The starting design was a nanobody set against a single-stranded DNA-binding protein from Caudoviricetes, lying across a target helix and the nearby loops.

Target sequence: MKQSRASRHTRVFDKLNPNWNDRERWRNAMFVQGAEDAANHILQTRGYISLNEALKLLGFEKDRFGDMVGWVRDSEDGVGYIEFGVWANGFPEGRDWIRGKVAFKALYFNVDRSDTPLPTRIRKMKEEGKL

Starting nanobody: QLQLVESGGGLVQAGGSMRLSCAASRNVDIYTAGWHRQAPGKQRELVAKIRDDLIIYADSVKGRFTISRDNTKNTVYLQMNSLKVEDTAVYYCAAFTLDPRGIYWGQGTQVTVSS

A model of the two together, with the target as the first chain:
């Protein structure tokens, strides 16, 4: 099944993920926030993080192209922070998952918008002394 | 029921300072708190987020803005220094609370930076 570009930047967090807590579903938002904070710490200290590295923090398998997209600190292509969609009040399952009413959450990753592959962006930033 | 109320907004000249406050309407166990902003015609964006000693800032405000909280007053603050015209926006506070459980947003406070 071919995965679209939009679905490469989303993942469903549910019981298939080893970190999913079905007995205390409200704790799942705390887990996702903890992973988001860890990703943001890496972004701030190292200066970049790939989508695959963020997926690993959440317990997801790698995306085939997930090393080519991600976040870079102090870049015109990004906002300088990582969100996994914890604050979202969108589609009903997004609002209900914190309260434990649904058994899944679609996570959305605000990866930087860039036509340049992440490794190339990292190299250029290092050449400029920004990393 | 639970309400977050922002205050402290207004008009300020570029280069000036301003402090925003966000108070909860009752005692609440806040897990994560943050400030977002929305300029006319733009999407709402994160400005700063705080959980215990973990603090995240958007690149656009680093070094100029400081988020803090006073747990005894259930209040979150945003100190904004060296303000720029592009900081003009409605600023919203948000909190993920443990009791009552949920995510709550304030009504917003306008910040206008004139040149």
């Amino acid at each position: 099944m071919k995965q679209s570009r939009a679905s490469r930047h989303t993942r469903v967090f549910d019981k298939l993920n080893p970190n999913w807590n079905d007995r205390e579903r409200w704790r799942n938002a705390m887990f996702v926030q903890g992973a988001e904070d860890a990703a943001n710490h890496i972004l701030q200290t190292r200066g970049y993080i790939s989508l695959n590295e963020a997926l690993k923090l959440l317990g997801f398998e790698k995306d085939r192209f997930g090393d080519m997209v991600g976040w870079v600190r102090d870049s015109e292509d990004g906002v300088g922070y990582i969100e996994f969609g914890v604050w979202a009040n969108g589609f009903p399952e997004g609002r209900d998952w914190i309260r434990g009413k649904v058994a899944f959450k679609a996570l959305y990753f605000n990866v930087d918008r860039s036509d340049t592959p992440l490794p190339t962006r990292i190299r250029k930033m290092k050449e400029e002394g920004k990393l | 029921q639970l309400q977050l109320v922002e205050s402290g907004g207004g008009l300020v000249q570029a280069g000036g300072s301003m402090r925003l406050s966000c108070a909860a309407s009752r005692n609440v166990d806040i897990y994560t708190a943050g400030w977002h902003r929305q300029a006319p015609g733009k999407q709402r964006e994160l400005v700063a987020k705080i959980r215990d000693d973990l603090i995240i800032y958007a690149d656009s405000v680093k070094g100029r803005f400081t988020i803090s909280r006073d747990n005894t007053k259930n209040t979150v603050y945003l100190q904004m220094n060296s303000l720029k015209v592009e900081d003009t926006a409605v600023y919203y506070c948000a909190a993920f609370t443990l009791d009552p459980r949920g995510i709550y947003w304030g009504q917003g406070t306008q910040v206008t930076v004139s040149s």

Residues are numbered sequentially along each chain, not by an antibody scheme. All structures and binding outcomes were computed rather than measured.

From the binder's CDR2, Lys49 formed salt bridges with target Glu36 and Asp37, and Arg51 with target Asp37. CDR1 and CDR3 covered a largely nonpolar target surface that included Trp26, Met30, Trp87 and Ile98. Framework residues Leu46 and Asp59 met the target loop running from Asp74 to Tyr81. This design was the first reference, and each mutant was made from, and compared with, the reference then current.

The edit F96W replaced a CDR3 phenylalanine that lay against target Ala29, Gln33, Trp87 and Ile98. Following this edit, the nanobody was predicted to bind more strongly, and the mutant became the reference. Trp96 kept target Ala29, Gln33 and Ile98 and reached Met30, though it missed Trp87 in this model. The larger indole probably covered the nonpolar surface more fully.

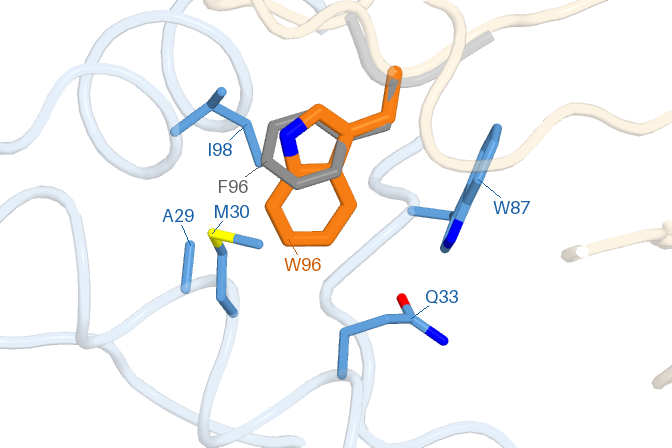
F96W with target Ala29, Met30, Gln33, Trp87 and Ile98, showing the old side chain in gray, the new in orange and the target residues in blue. Only one of the repeated predictions is pictured each time, with dashes for its possible hydrogen bonds; a bond that most other predictions lack is treated as absent in the text.

T97V altered the adjacent CDR3 threonine, which had no lasting contact with the target. Predicted binding was enhanced, and F96W/T97V became the reference. Val97 also stayed clear of the target, but binder Trp96 now met target Val86. Exchanging a hydroxyl for a methyl may have helped indirectly by adjusting the loop.

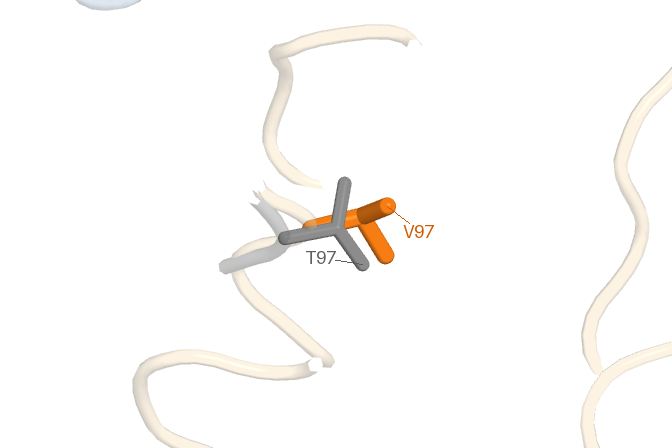
T97V, with no target residue near enough to be drawn.

Next came A33L in CDR1, where alanine only grazed target Trp87. This edit greatly worsened predicted binding and was not kept. The mutant could not be placed on the target with confidence, so its contacts could not be interpreted. The position may have had little room for a larger side chain.

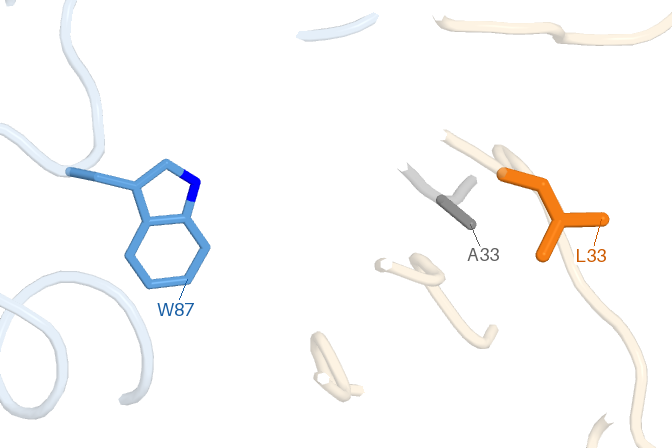
A33L beside target Trp87.

I103L exchanged a CDR3 isoleucine, resting on target Trp87 and Ile98, for its isomer. Following the edit, the modelled complex showed essentially unchanged binding, and the reference stood. Leu103 kept both partners, while binder Ile56 gained contact with target Tyr81. Either branching pattern apparently served at this side-chain size.

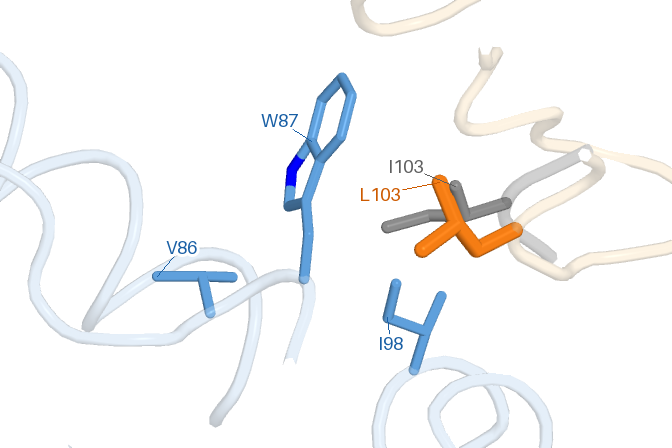
I103L with target Val86, Trp87 and Ile98.

A33Y put an aromatic ring in place of the alanine at the edge of target Trp87. Following this edit, the nanobody was predicted to bind far more weakly, and the mutant was set aside. Tyr33 still only brushed that tryptophan. Binder Lys49 gained a salt bridge to target Asp37, but binder Lys62 lost a hydrogen bond to target Gln44. The added bulk seemed to shift the interface without adding useful packing.

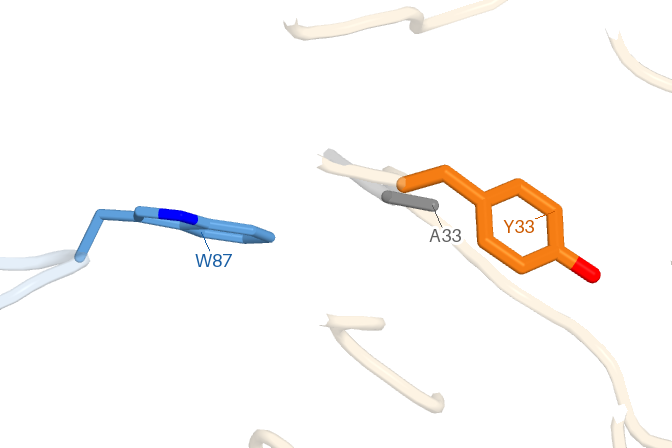
A33Y beside target Trp87.

R51S removed the CDR2 arginine that paired with target Asp37. Predicted binding was roughly preserved, and the reference was retained. Ser51 scarcely reached the aspartate. Binder Leu54, Ile55 and Ile56 gained contacts with target His41, Gln44 and Tyr81, respectively, while binder Asp59 and Lys62 lost hydrogen bonds and Trp96 left target Val86. The salt bridge either contributed little or was offset by this rearrangement.

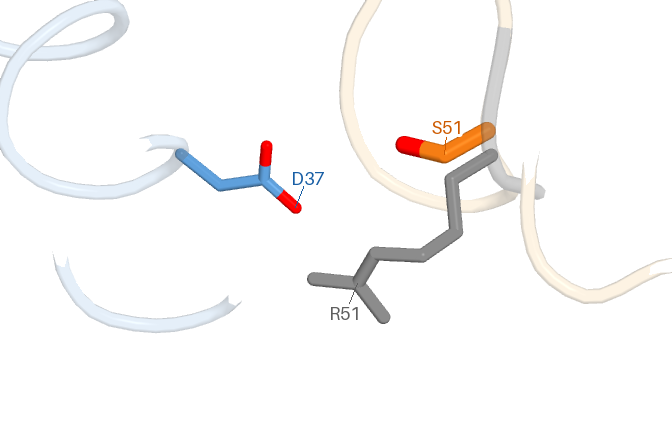
R51S beside target Asp37.

R101Y replaced a CDR3 arginine that lay along target Trp26, Ile98 and Arg99, with a backbone hydrogen bond to the last. This edit worsened computed binding and was dropped. Tyr101 kept that bond, added another to the backbone of target Trp26, and touched target Trp26, Met30 and Ile98, but no longer packed against Arg99. A rigid ring may have followed this surface less well than the long, flexible arginine.

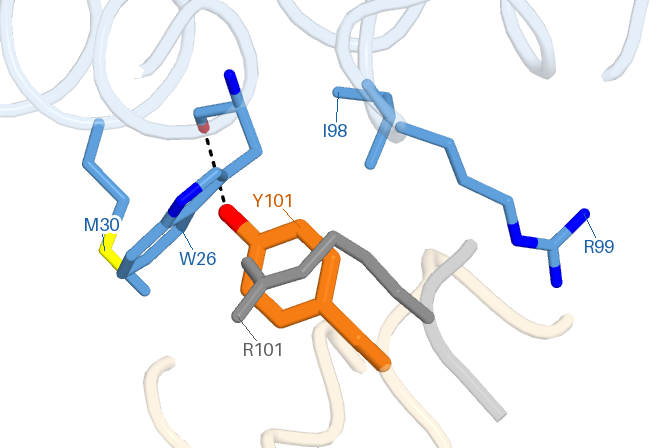
R101Y with target Trp26, Met30, Ile98 and Arg99.

A33W introduced the largest side chain where alanine had skimmed target Trp87. Following the edit, the modelled complex showed severely impaired binding, and alanine stayed. Trp33 found no stable target contact, and binder Trp96 lost a contact with target Trp87 that the reference showed in this comparison. Together with leucine and tyrosine, this suggested that bulk here disturbed the nanobody's own binding surface.

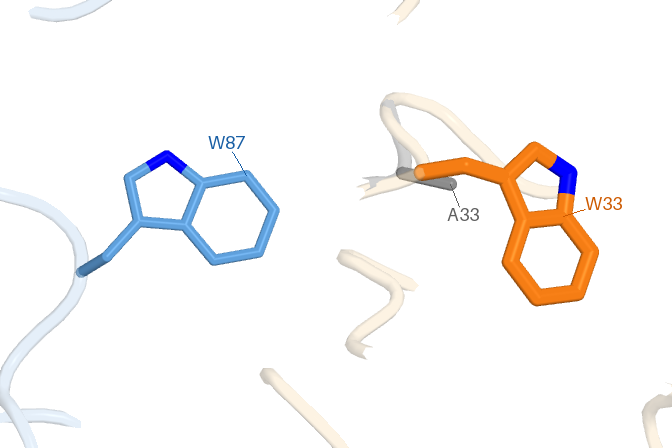
A33W beside target Trp87.

T32W enlarged a CDR1 threonine that sat against target Trp87. Following this edit, the nanobody was expected to bind more weakly, and the reference held. Trp32 instead lay on target Gln33 and Asp37, hydrogen-bonding to the latter. Contacts appeared elsewhere, including binder Leu98 with target Met30, but binder Leu46 and Asp59 lost hydrogen bonds to target Tyr81 and Asp74. The large ring may have eased the framework away from that target loop.

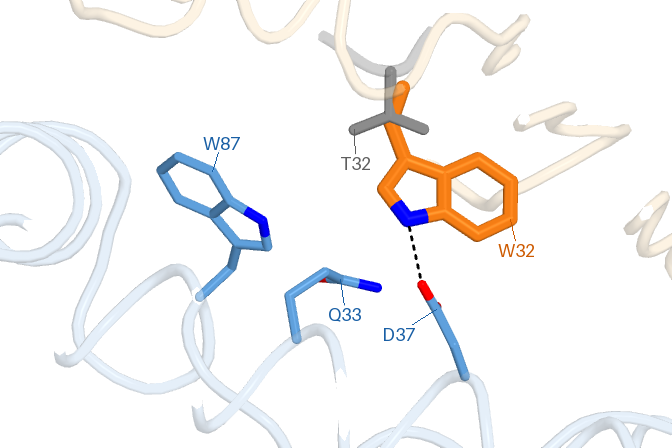
T32W with target Gln33, Asp37 and Trp87.

R101V substituted a short, branched residue for the arginine spanning target Trp26, Ile98 and Arg99. Predicted binding was sharply diminished, and arginine was kept. Val101 retained the contacts with target Ile98 and Arg99, including the backbone hydrogen bond, but fell short of Trp26. The lost reach probably outweighed a new hydrogen bond from binder Asp59 to the backbone of target Gly80.

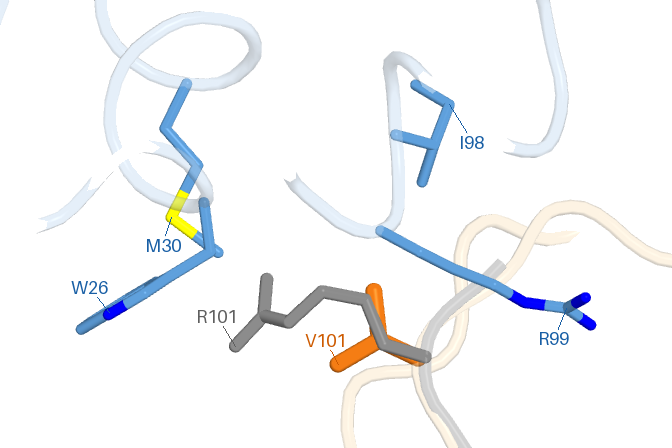
R101V with target Trp26, Met30, Ile98 and Arg99.

I103S placed a small polar residue where isoleucine had covered target Trp87 and Ile98. This edit made computed binding much worse and was not adopted. Ser103 hardly touched either partner, and binder Trp96 lost target Val86. Serine presumably left a gap in the hydrophobic cluster, where its hydroxyl was also poorly suited.

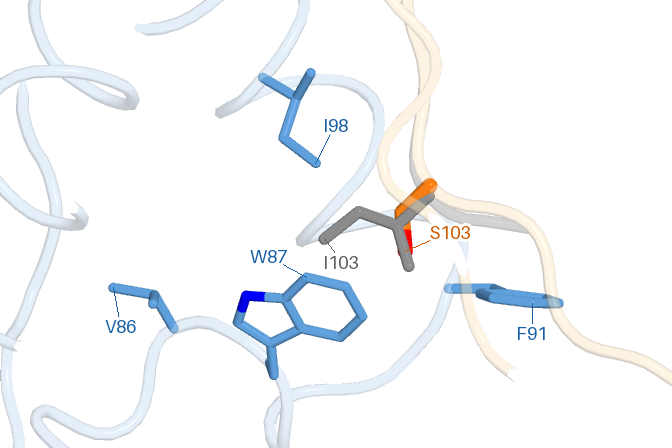
I103S with target Val86, Trp87, Phe91 and Ile98.

Y31T removed the CDR1 ring that leaned on target Met30. Following the edit, the predicted complex showed greatly impaired binding, and the reference was unchanged. Thr31 made no persistent target contact. New interactions of binder Lys49 with target Asp37 and binder Trp105 with target Phe91 did not compensate. Aromatic rings pack well against methionine, and losing that pairing was the likely cost.

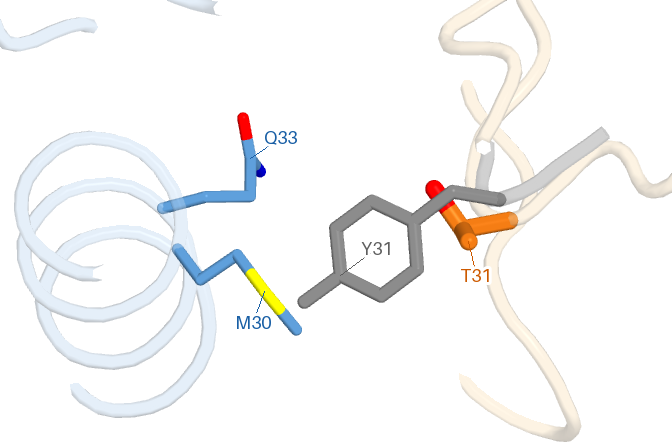
Y31T with target Met30 and Gln33.

I103V trimmed one carbon from the isoleucine contacting target Trp87 and Ile98. Following this edit, the nanobody was predicted to bind more weakly, so isoleucine remained. Val103 still met both residues, and binder Lys49 gained a salt bridge to target Asp37, but binder Trp96 lost target Trp87. Valine fell between leucine and serine in outcome, consistent with a need for nonpolar volume.

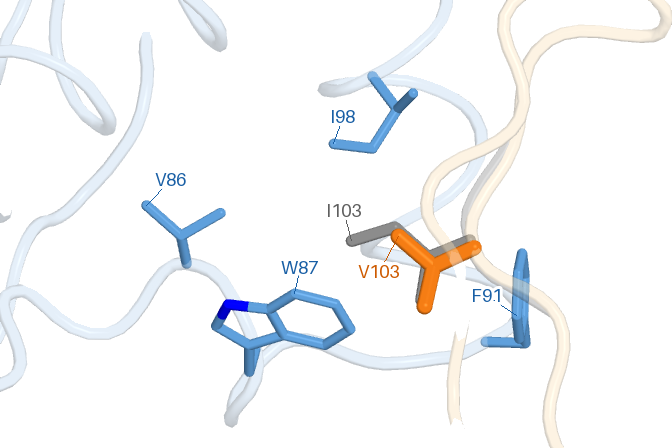
I103V with target Val86, Trp87, Phe91 and Ile98.

T32A shortened the threonine that adjoined target Trp87. Predicted binding was enhanced, and T32A/F96W/T97V became the reference. Ala32 touched the same tryptophan and nothing changed elsewhere, so the contacts did not explain the gain. Given the result of T32W, a small residue may simply have fitted more easily.

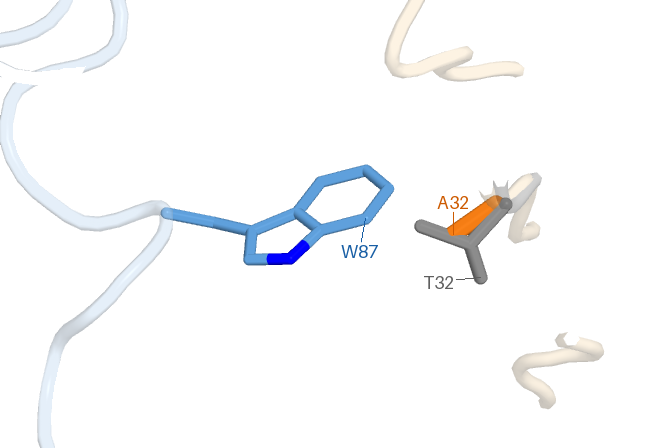
T32A beside target Trp87.

L54K brought a positive charge to CDR2, where leucine had rested against target Asp37. This edit worsened predicted binding severely and was discarded. No reliable binding arrangement emerged, leaving the cause uncertain. A nearby acidic residue was evidently not enough to make lysine favorable, perhaps because the position needed nonpolar packing.

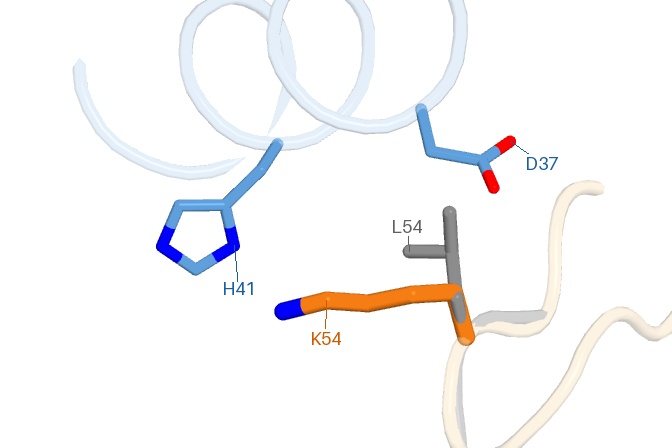
L54K laid onto the pose of the reference, with target Asp37 and His41.

Y31L replaced the tyrosine on target Met30 with an aliphatic side chain. Following the edit, the modelled complex showed impaired binding, and tyrosine was retained. Leu31 made only glancing contact with the methionine. The penalty was milder than threonine had incurred against the previous reference, suggesting that hydrophobic bulk could partly stand in for the ring.

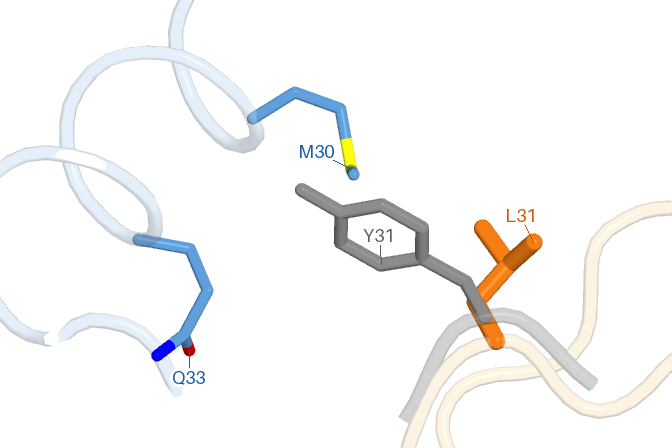
Y31L with target Met30 and Gln33.

A94L enlarged the alanine at the base of CDR3, which abutted target Trp87. Following this edit, the nanobody was expected to bind more weakly, and the mutant was not carried forward. Leu94 still touched the tryptophan, but binder Asp59 lost its hydrogen bond to the backbone of target Asp74. Extra volume at an already close contact may have displaced the binder.

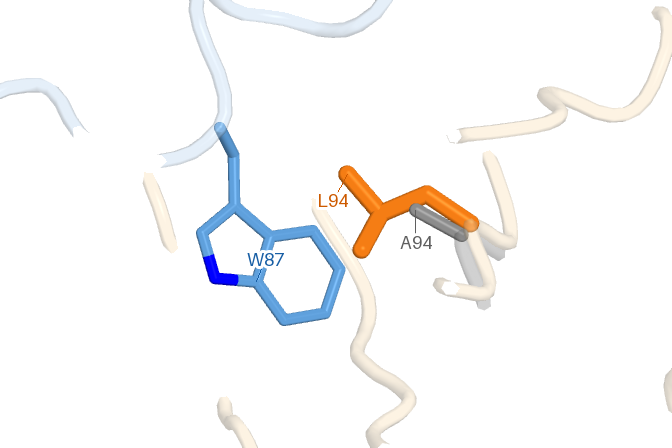
A94L beside target Trp87.

L54V put a smaller hydrophobic residue in place of the leucine against target Asp37. Predicted binding was about the same, and the reference stayed. Val54 maintained the contact, suggesting that this position tolerated a modest loss of size more readily than a long, charged side chain.

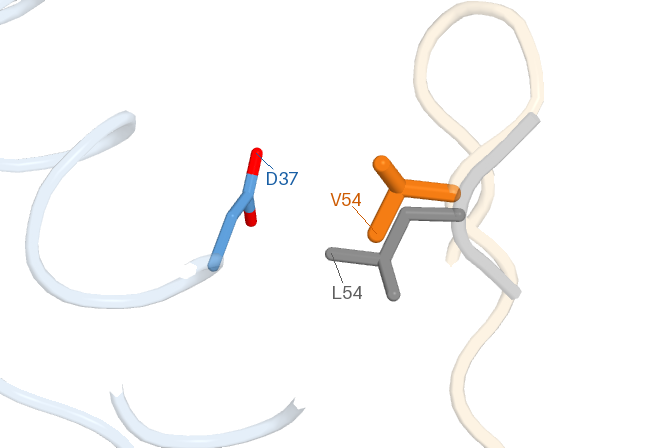
L54V beside target Asp37.

The best design of the series was T32A/F96W/T97V. Its interface was modelled with confidence, and its predicted binding was far better than that of the starting nanobody.

Final nanobody: QLQLVESGGGLVQAGGSMRLSCAASRNVDIYAAGWHRQAPGKQRELVAKIRDDLIIYADSVKGRFTISRDNTKNTVYLQMNSLKVEDTAVYYCAAWVLDPRGIYWGQGTQVTVSS

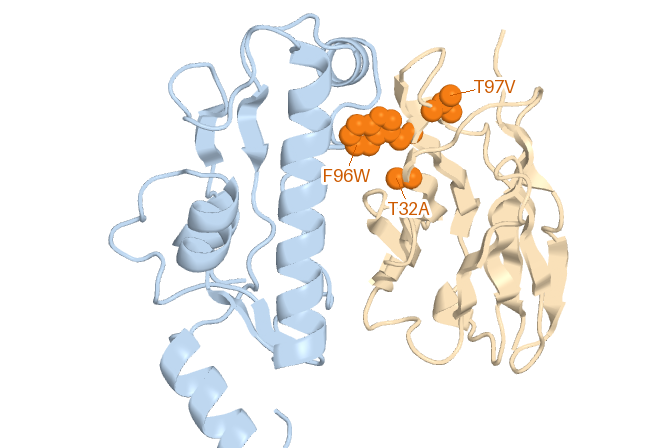
The whole final complex, with the target in pale blue, the binder in pale orange and the side chains of T32A/F96W/T97V as orange spheres.

Overall, the predictions favored close coverage of the target's nonpolar surface around Met30, Trp87 and Ile98. On the binder, this meant tryptophan at 96, the tyrosine ring at 31, isoleucine or leucine at 103, and a long arginine at 101 reaching both target Trp26 and Arg99. Valine was preferred to threonine at binder position 97 despite making no steady contact. Near target Trp87, alanine was the favored residue at binder positions 32, 33 and 94.

On the polar side, the best model paired binder Lys49 with target Glu36 and binder Arg51 with target Asp37, although serine at 51 did about as well. Binder position 54 accepted leucine or valine. Framework Leu46, Asp59 and Lys62 engaged the target loop from Asp74 to Tyr81, but like Lys49 they were never varied, so their importance remained untested. The predictions argued against bulk at binder positions 32, 33 and 94, against shorter side chains at 31, 101 and 103, and against tyrosine at 101 or lysine at 54.